# Nanobody replacements against phosphoribosyl-ATP pyrophosphatase

The target was phosphoribosyl-ATP pyrophosphatase from Alphaproteobacteria.

Target sequence: MSDSLHRLHAAVLDARHRDPARSRTAKLFADGLPKIAKKVAEEAIELSLEALQRDREAAIRESADLIYNLTVLWAALDIAPTEVWGELDRRERLYGIAEKLPKGGGARRRRQARQPALTLAPLPR

Starting nanobody, numbered sequentially rather than by an antibody scheme: QVQLVESGGGLVQAGGSLRLSCAASGFTDSILFMAWYRQAPGKEREWVAAINVRKGSTRYADSVKGRFTISRDNAKNTVYLQMNSLKPEDTAVYYCNVIIYSEELGLAFYWGQGTQVTVSA

Backbone model:
């Protein structure tokens, strides 16, 4: 599992030096961090929509697209994938089965503010 | 100043058609997605359809696939929902949703006030 991610990370780092006219990855780096972050947000929304369509095959493809864009984002921030996995391992040791931070006394309160992936909070009127 | 104005709702018999419109004003080129949601009485709000503004690709909930079509008029920043073969279970308040990405603010979600669609048996 991590072999594919390691190879992807290495390929992303290598592509950083290629011709932006001939490499989408090089073009993302040339465009800069704001555009890279926007692409990650777009792919996350696409994945959520595929999940809502219950289209398993499309969700697999969009998950791969999201992971690719995440590796570009990490590289732009000088983050290696092992640092992200290290954080997951730390949480597992501290809190048990891979759950994000304990939901504590506030967890139920934040659920009323949670909405589908296409909405985060009531909009300003 | 950002505004979303839905229109086109109404009362229609089962099997009929309606076309909803959502005019978006005050937005810039940073719109990522435009979408429709609906909320039936006593139920939670559910996603119906979305369009990726950059790609033009569309997505639909299973319950409306093949009957509803989302489309967009680039010139007017307006999204449409063509609803055909309407069923009583499509009765709901329909909400327009716009998702933007701002380099200053990140993701932001905007909602319209909703338009009522009632499908009689």
């Amino acid at each position: 599992m991590s072999d594919s991610l390691h190879r992807l990370h290495a390929a992303v780092l290598d592509a950083r030096h290629r011709d932006p006219a001939r490499s989408r990855t090089a073009k993302l780096f040339a465009d800069g961090l704001p555009k890279i972050a926007k692409k990650v947000a777009e792919e996350a929304i696409e994945l959520s929509l595929e999940a809502l369509q219950r289209d398993r095959e499309a969700a697999i493809r969009e998950s791969a697209d999201l992971i690719y864009n995440l590796t570009v984002l990490w590289a732009a921030l000088d983050i290696a994938p092992t640092e992200v996995w290290g954080e997951l391992d730390r949480r597992e040791r501290l809190y048990g089965i891979a759950e994000k931070l304990p939901k504590g006394g506030g967890a139920r309160r934040r659920r009323q503010a949670r909405q589908p992936a296409l909405t985060l909070a009531p909009l300003p009127r | 100043q950002v505004q979303l104005v839905e229109s086109g709702g109404g009362l229609v018999q089962a099997g009929g058609s309606l076309r909803l419109s959502c005019a978006a004003s005050g937005f810039t080129d940073s719109i990522l997605f435009m979408a429709w949601y609906r909320q039936a009485p006593g139920k939670e709000r559910e996603w119906v359809a979305a369009i990726n503004v950059r790609k033009g690709s569309t997505r639909y909930a299973d319950s409306v696939k093949g009957r509803f079509t989302i489309s967009r008029d680039n010139a007017k920043n307006t999204v449409y929902l063509q609803m055909n073969s309407l069923k009583p279970e499509d009765t709901a308040v329909y909400y327009c949703n716009v998702i933007i990405y701002s380099e200053e603010l990140g993701l932001a979600f905007y909602w319209g006030q909703g338009t009522q669609v009632t499908v009689s048996a």

All structures and binding effects here are model predictions, and experiments might show otherwise.

## Round 1: S57R and Y101W

Together, S57R in CDR2 and Y101W in CDR3 were predicted to be beneficial. The starting nanobody could not be placed reliably, but this variant could. Its Arg57 formed salt bridges with target Glu50 and Glu62, while Trp101 lay against target Ala37, Lys38 and Ala41. Either charge pairing or the broader ring could have helped. This became the parent, the best design so far and the base for further replacements.

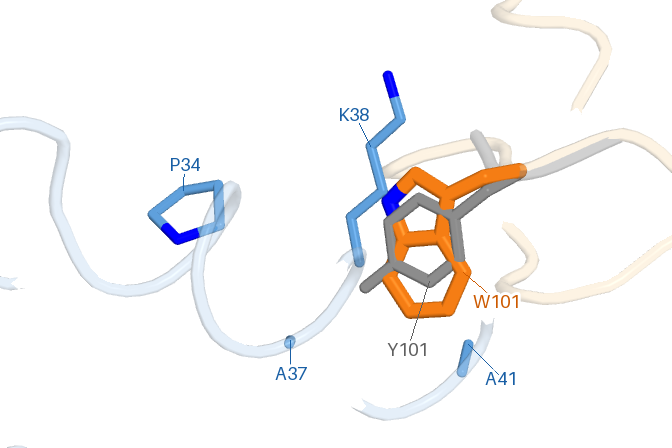
Y101W, with the old side chain gray, the new one orange, and target Pro34, Ala37, Lys38 and Ala41 blue. These views use one predicted model apiece and draw its polar contacts as dashes; only those that persist from model to model count as bonds in the text.

## Round 2: L32M and E103D

With L32M in CDR1 and E103D in CDR3, predicted affinity increased, and both were kept. Met32 retained leucine's contact with target Lys38 and also reached Glu42. Asp103 stayed against target Pro34 and added a salt bridge to Lys35, perhaps because the shorter side chain placed its charge better. Binder Lys55 also gained a bridge to target Glu46, although other contacts disappeared, including binder Arg57's bridge to target Glu62.

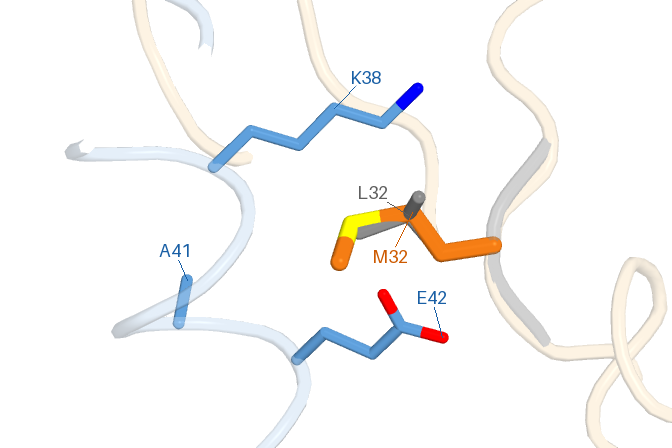
L32M beside target Lys38, Ala41 and Glu42, with the old binder overlaid on the new pose.

## Round 3: F33Y and I99W

F33Y in CDR1 with I99W in CDR3 was predicted to be deleterious, so the parent stayed. Binder Phe33 had covered target Glu42, Ile45, Glu46 and Leu49. Tyrosine added a hydrogen bond to Glu46 but left Glu42, while Trp99, like isoleucine, touched only target Ile45. The nanobody shifted, possibly to accommodate the extra bulk. Its Asn52 lost a hydrogen bond to target Glu42, and its Lys55 lost bridges to target Glu43 and Glu46.

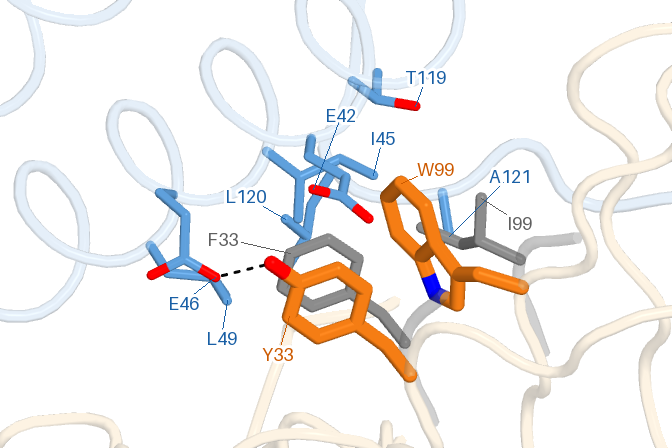
F33Y and I99W with target residues including Glu42, Ile45, Glu46 and Leu49.

## Round 4: R54G and E104S

R54G in CDR2 and E104S in CDR3 increased predicted affinity and entered the parent. Binder Arg54 had paired with target Glu42 but also sat near the positive target Lys39. Glycine made no lasting contact, nor did either residue at binder position 104. The pose moved, and binder Arg57 regained target Glu62. Relief of repulsion or a more flexible loop may have outweighed the lost salt bridge.

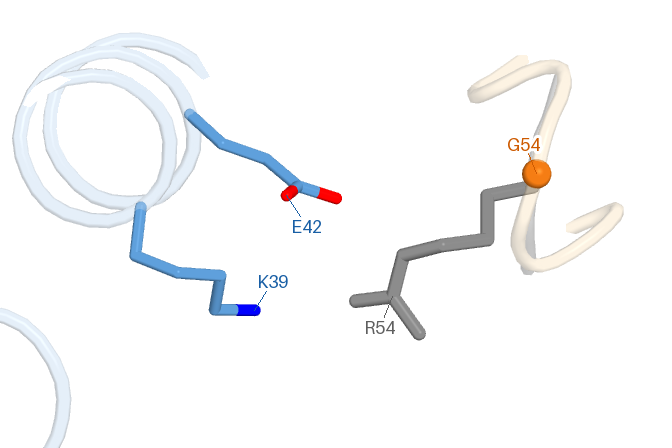
R54G near target Lys39 and Glu42.

## Round 5: M32L, R57T and W101F

The combination of M32L, R57T and W101F was predicted to be strongly deleterious and was dropped. No reliable binding mode emerged, leaving no new contacts to inspect. Threonine could not reproduce binder Arg57's salt bridges with target Glu50 and Glu62, and phenylalanine offered less surface than tryptophan. Those seemed likelier causes than binder Leu32, which had been compatible with a defined pose in round 1.

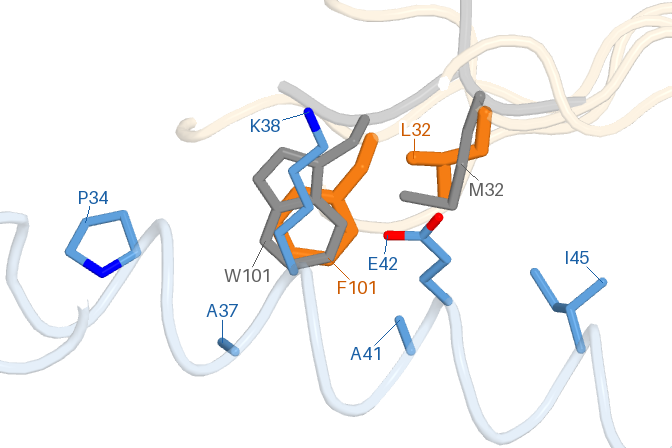
W101F and M32L overlaid on the parent's pose, with target Pro34, Ala37, Lys38, Ala41, Glu42 and Ile45.

## Round 6: K55A and I99L

After K55A in CDR2 and I99L in CDR3, predicted affinity decreased sharply, and the parent stood. Despite lying near target Lys39, binder Lys55 had bridged target Glu42, Glu43 and Glu46, none of which alanine engaged. Leu99 preserved the contact with target Ile45, so the missing charge was the more plausible cause. Binder Trp47 and Arg59 also lost packing against target Gln53 and Glu46, respectively.

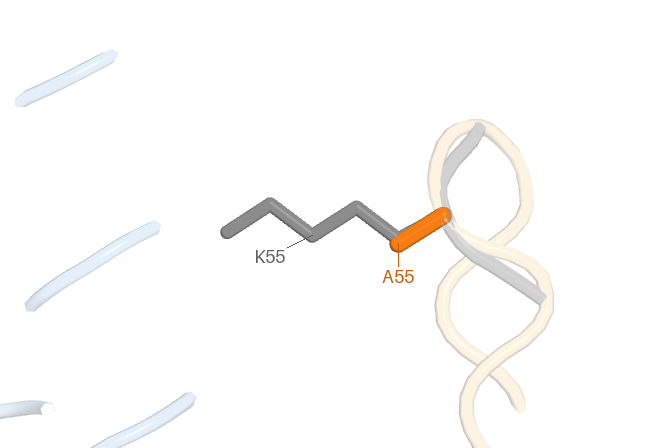
K55A, with the old binder overlaid on the new pose and no target residue near enough to draw.

## Round 7: K55R and L107F

Pairing K55R with L107F in CDR3 produced a large decrease in predicted affinity, and neither was retained. Their own contacts did not explain it: Arg55 bridged the same glutamates, and Phe107 still met target Ala41. However, binder Trp101 lost target Ala41, and binder Trp47 lost target Gln53. The new ring may have crowded Trp101, though a cost from arginine could not be excluded.

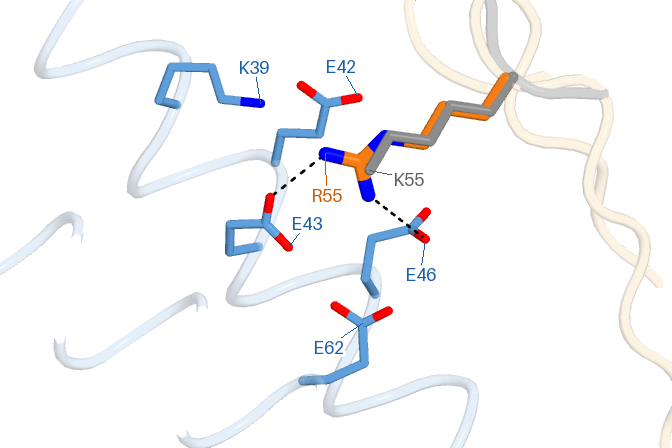
K55R among target Lys39, Glu42, Glu43, Glu46 and Glu62, with the old binder overlaid on the new pose.

## Round 8: F33Y and W101F

F33Y and W101F were predicted to be deleterious together, leaving the parent unchanged. Locally, little looked amiss. Phe101 touched the same residues as tryptophan, and Tyr33 kept its packing while hydrogen bonding to target Glu46 and the Glu42 backbone. The cost may have lain elsewhere, since salt bridges broke from binder Lys55 to target Glu43 and Glu46, and from binder Asp103 to target Lys35.

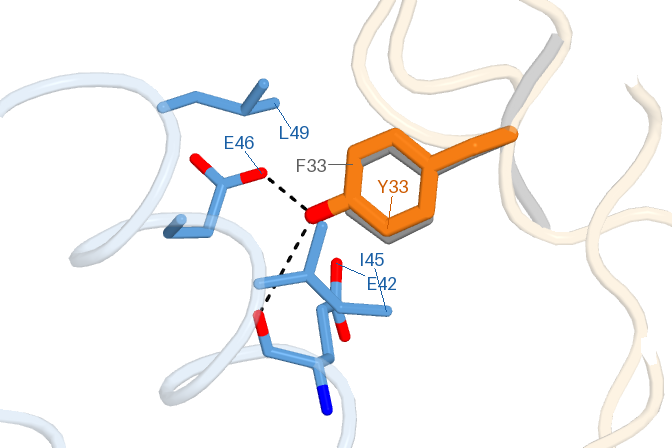
F33Y against target Glu42, Ile45, Glu46 and Leu49, with the old binder overlaid on the new pose.

## Round 9: R59H, L105V and A108Q

R59H in CDR2, with L105V and A108Q in CDR3, was predicted to be beneficial, and all three were carried forward. Binder Arg59 had bridged target Glu46, Glu50 and Glu62. Histidine instead hydrogen bonded to target Glu46 and Gln53 while still resting against Leu49, Glu50 and Gln53. Binder Lys55 lost its bridge to target Glu46 as well.

Binder positions 105 and 108 had no persistent target contact before or after, but neighbouring Phe109 picked up target Pro122. The gain could have reflected histidine's compact fit, an indirect adjustment of CDR3, or both.

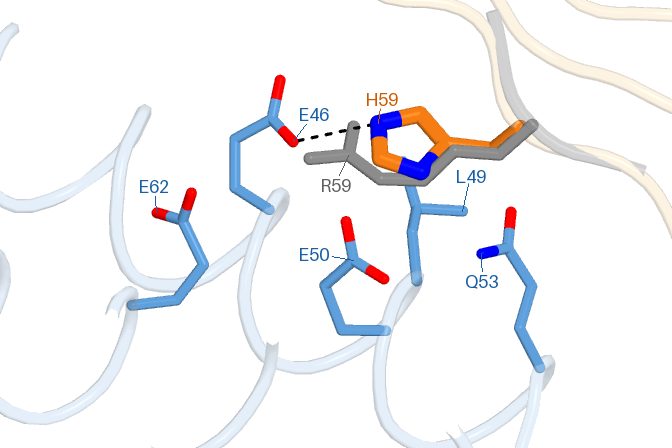
R59H with target Glu46, Leu49, Glu50, Gln53 and Glu62.

## Round 10: F33L and L107V

With F33L and L107V, predicted affinity decreased steeply, and the variant was set aside. Leu33 only grazed target Ile45 and Leu49, and Val107 scarcely reached target Ala41. Nearby contacts rearranged, with binder Met32 trading target Lys38 for Ala41 and binder Lys55 losing its bridge to target Glu42. The smaller side chains probably left the helix surface poorly covered.

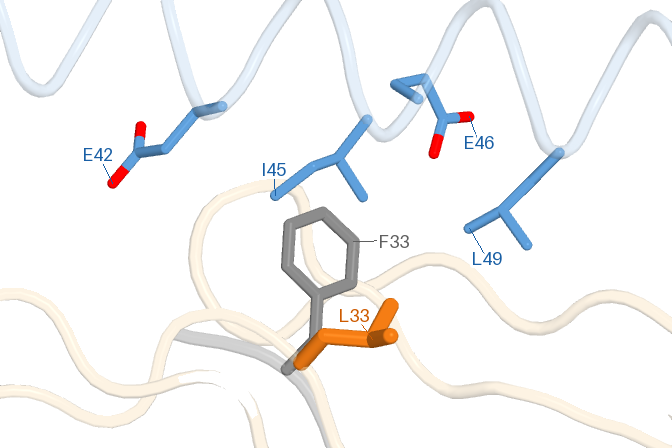
F33L facing target Glu42, Ile45, Glu46 and Leu49.

## Round 11: F33Y, R57L and D103P

F33Y, R57L and D103P were jointly predicted to be highly deleterious and were discarded. In this parent, Arg57 bridged target Glu46 and Glu62, and Asp103 bridged target Lys35. Their uncharged replacements merely brushed target Glu46 and Pro34, respectively. Tyr33 again hydrogen bonded to target Glu46, while binder Lys55 lost its bridge to target Glu42. Lost charge pairing probably contributed, though no replacement was isolated.

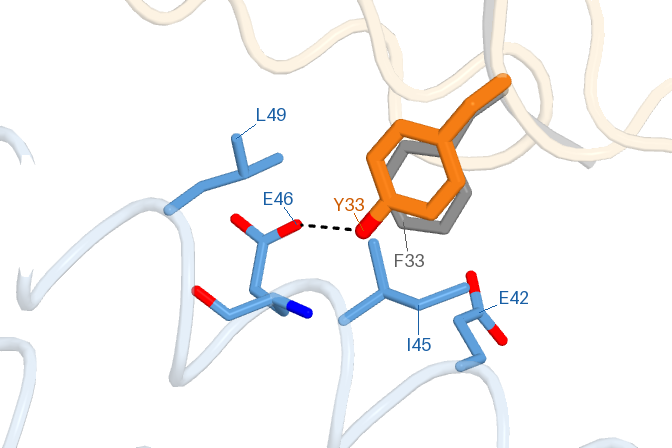
F33Y alongside target Glu42, Ile45, Glu46 and Leu49.

## Round 12: H59M and N97V

H59M, together with N97V in CDR3, decreased predicted affinity, so the parent remained. Met59 still lay against target Leu49 and Gln53 but lacked histidine's hydrogen bonds to Glu46 and Gln53, suggesting that polarity mattered here. Binder position 97 made no stable target contact in either form. Amid other rearrangements, binder Phe33 and Ala50 came away from target Leu49.

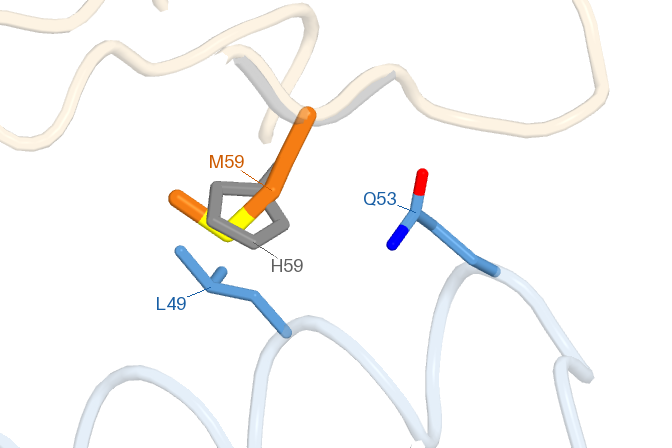
H59M near target Leu49 and Gln53, with the old binder overlaid on the new pose.

## Round 13: N97F and L107F

The N97F and L107F pair was predicted to be strongly deleterious and was not kept. Phe97 did not engage the target, while Phe107 reached target Ile45 as well as Ala41. As in round 7, binder Trp101 lost Ala41, supporting the idea that the rings competed for space. Binder Phe109 and Trp111 also parted from target Ala121 and Leu123, respectively.

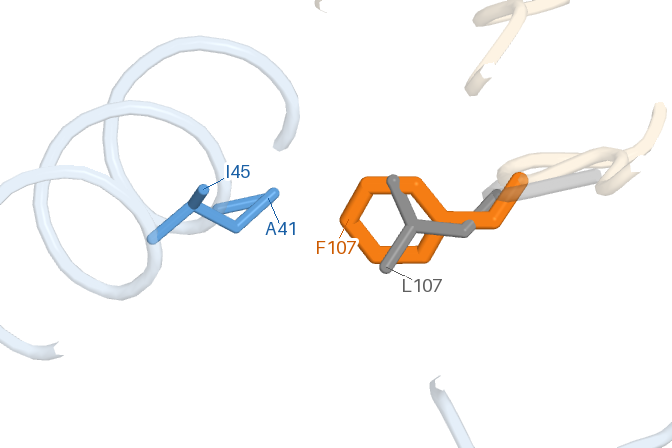
L107F beside target Ala41 and Ile45, with the old binder overlaid on the new pose.

## Round 14: F33M, W101A and L107F

When F33M, W101A and L107F were combined, predicted affinity decreased greatly, and the parent was retained. The variant could not be placed with confidence. Binder Phe33 and Trp101 had covered the target helix from Ala37 to Leu49, so removing both rings plausibly took away the core of the packing, which Phe107 did not rescue.

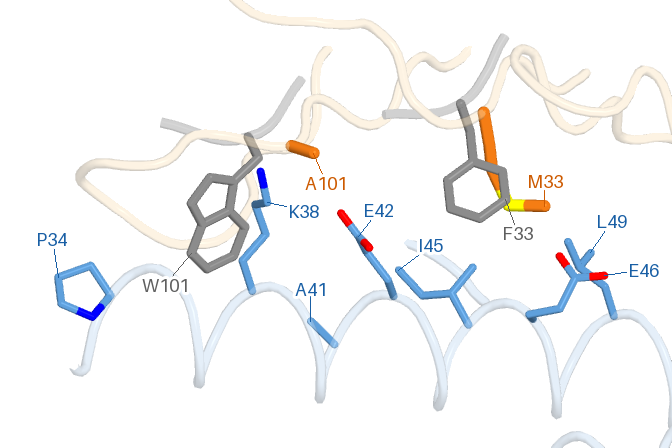
F33M and W101A with target Pro34, Lys38, Ala41, Glu42, Ile45, Glu46 and Leu49.

## Round 15: F33N and W101D

F33N with W101D was predicted to be severely deleterious, and neither was adopted. Again there was no dependable pose to interpret. Small polar side chains were presumably poor substitutes for rings that had shielded target Ala37, Ala41, Ile45 and Leu49, and burying an aspartate there would carry a desolvation cost.

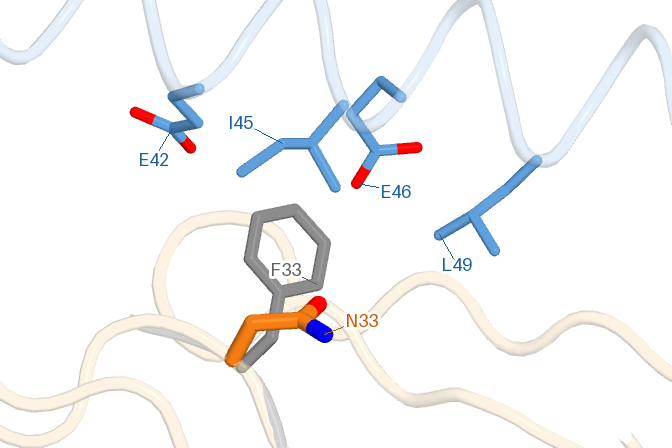
F33N overlaid on the parent's pose, with target Glu42, Ile45, Glu46 and Leu49.

## The final design

The best design came from round 9 and carried L32M, R54G, S57R, R59H, Y101W, E103D, E104S, L105V and A108Q. Its predicted binding was far better than the starting nanobody's, although confidence in the modelled interface was moderate.

Final sequence: QVQLVESGGGLVQAGGSLRLSCAASGFTDSIMFMAWYRQAPGKEREWVAAINVGKGRTHYADSVKGRFTISRDNAKNTVYLQMNSLKPEDTAVYYCNVIIWSDSVGLQFYWGQGTQVTVSA

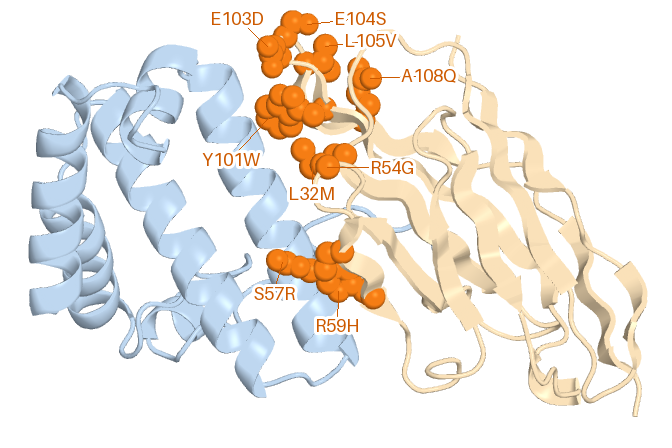
The final complex, with the target pale blue, the binder pale orange and side chains that differ from the start as orange spheres.

## What this target wants from a binder

Because replacements always came in groups, preferences at single positions remained inferences. The predictions favored hydrophobic cover along the target helix from Ala37 to Leu49, supplied by binder Phe33 and Trp101 and flanked by Met32, Ile99 and Leu107. Binder Trp47 extended that cover to target Leu52 and Gln53, while binder Tyr37, Phe109 and Trp111 met the target loop from Ala121 to Pro124.

Around this core, they favored matched polar groups: binder Lys55 facing target Glu42 and Glu43, binder Arg57 facing target Glu46 and Glu62, and binder Asp103 facing target Lys35. More positive charge was not always better, since the best design had a hydrogen-bonding histidine at 59 and glycine at 54, where arginine had approached target Lys39.

The predictions disfavored designs that removed the charges at binder positions 55, 57 or 103, shrank Phe33 or Trp101, or made Leu107 larger or smaller. Even tyrosine at 33 appeared only in poorer variants, its added hydrogen bonding accompanied each time by lost salt bridging from binder Lys55.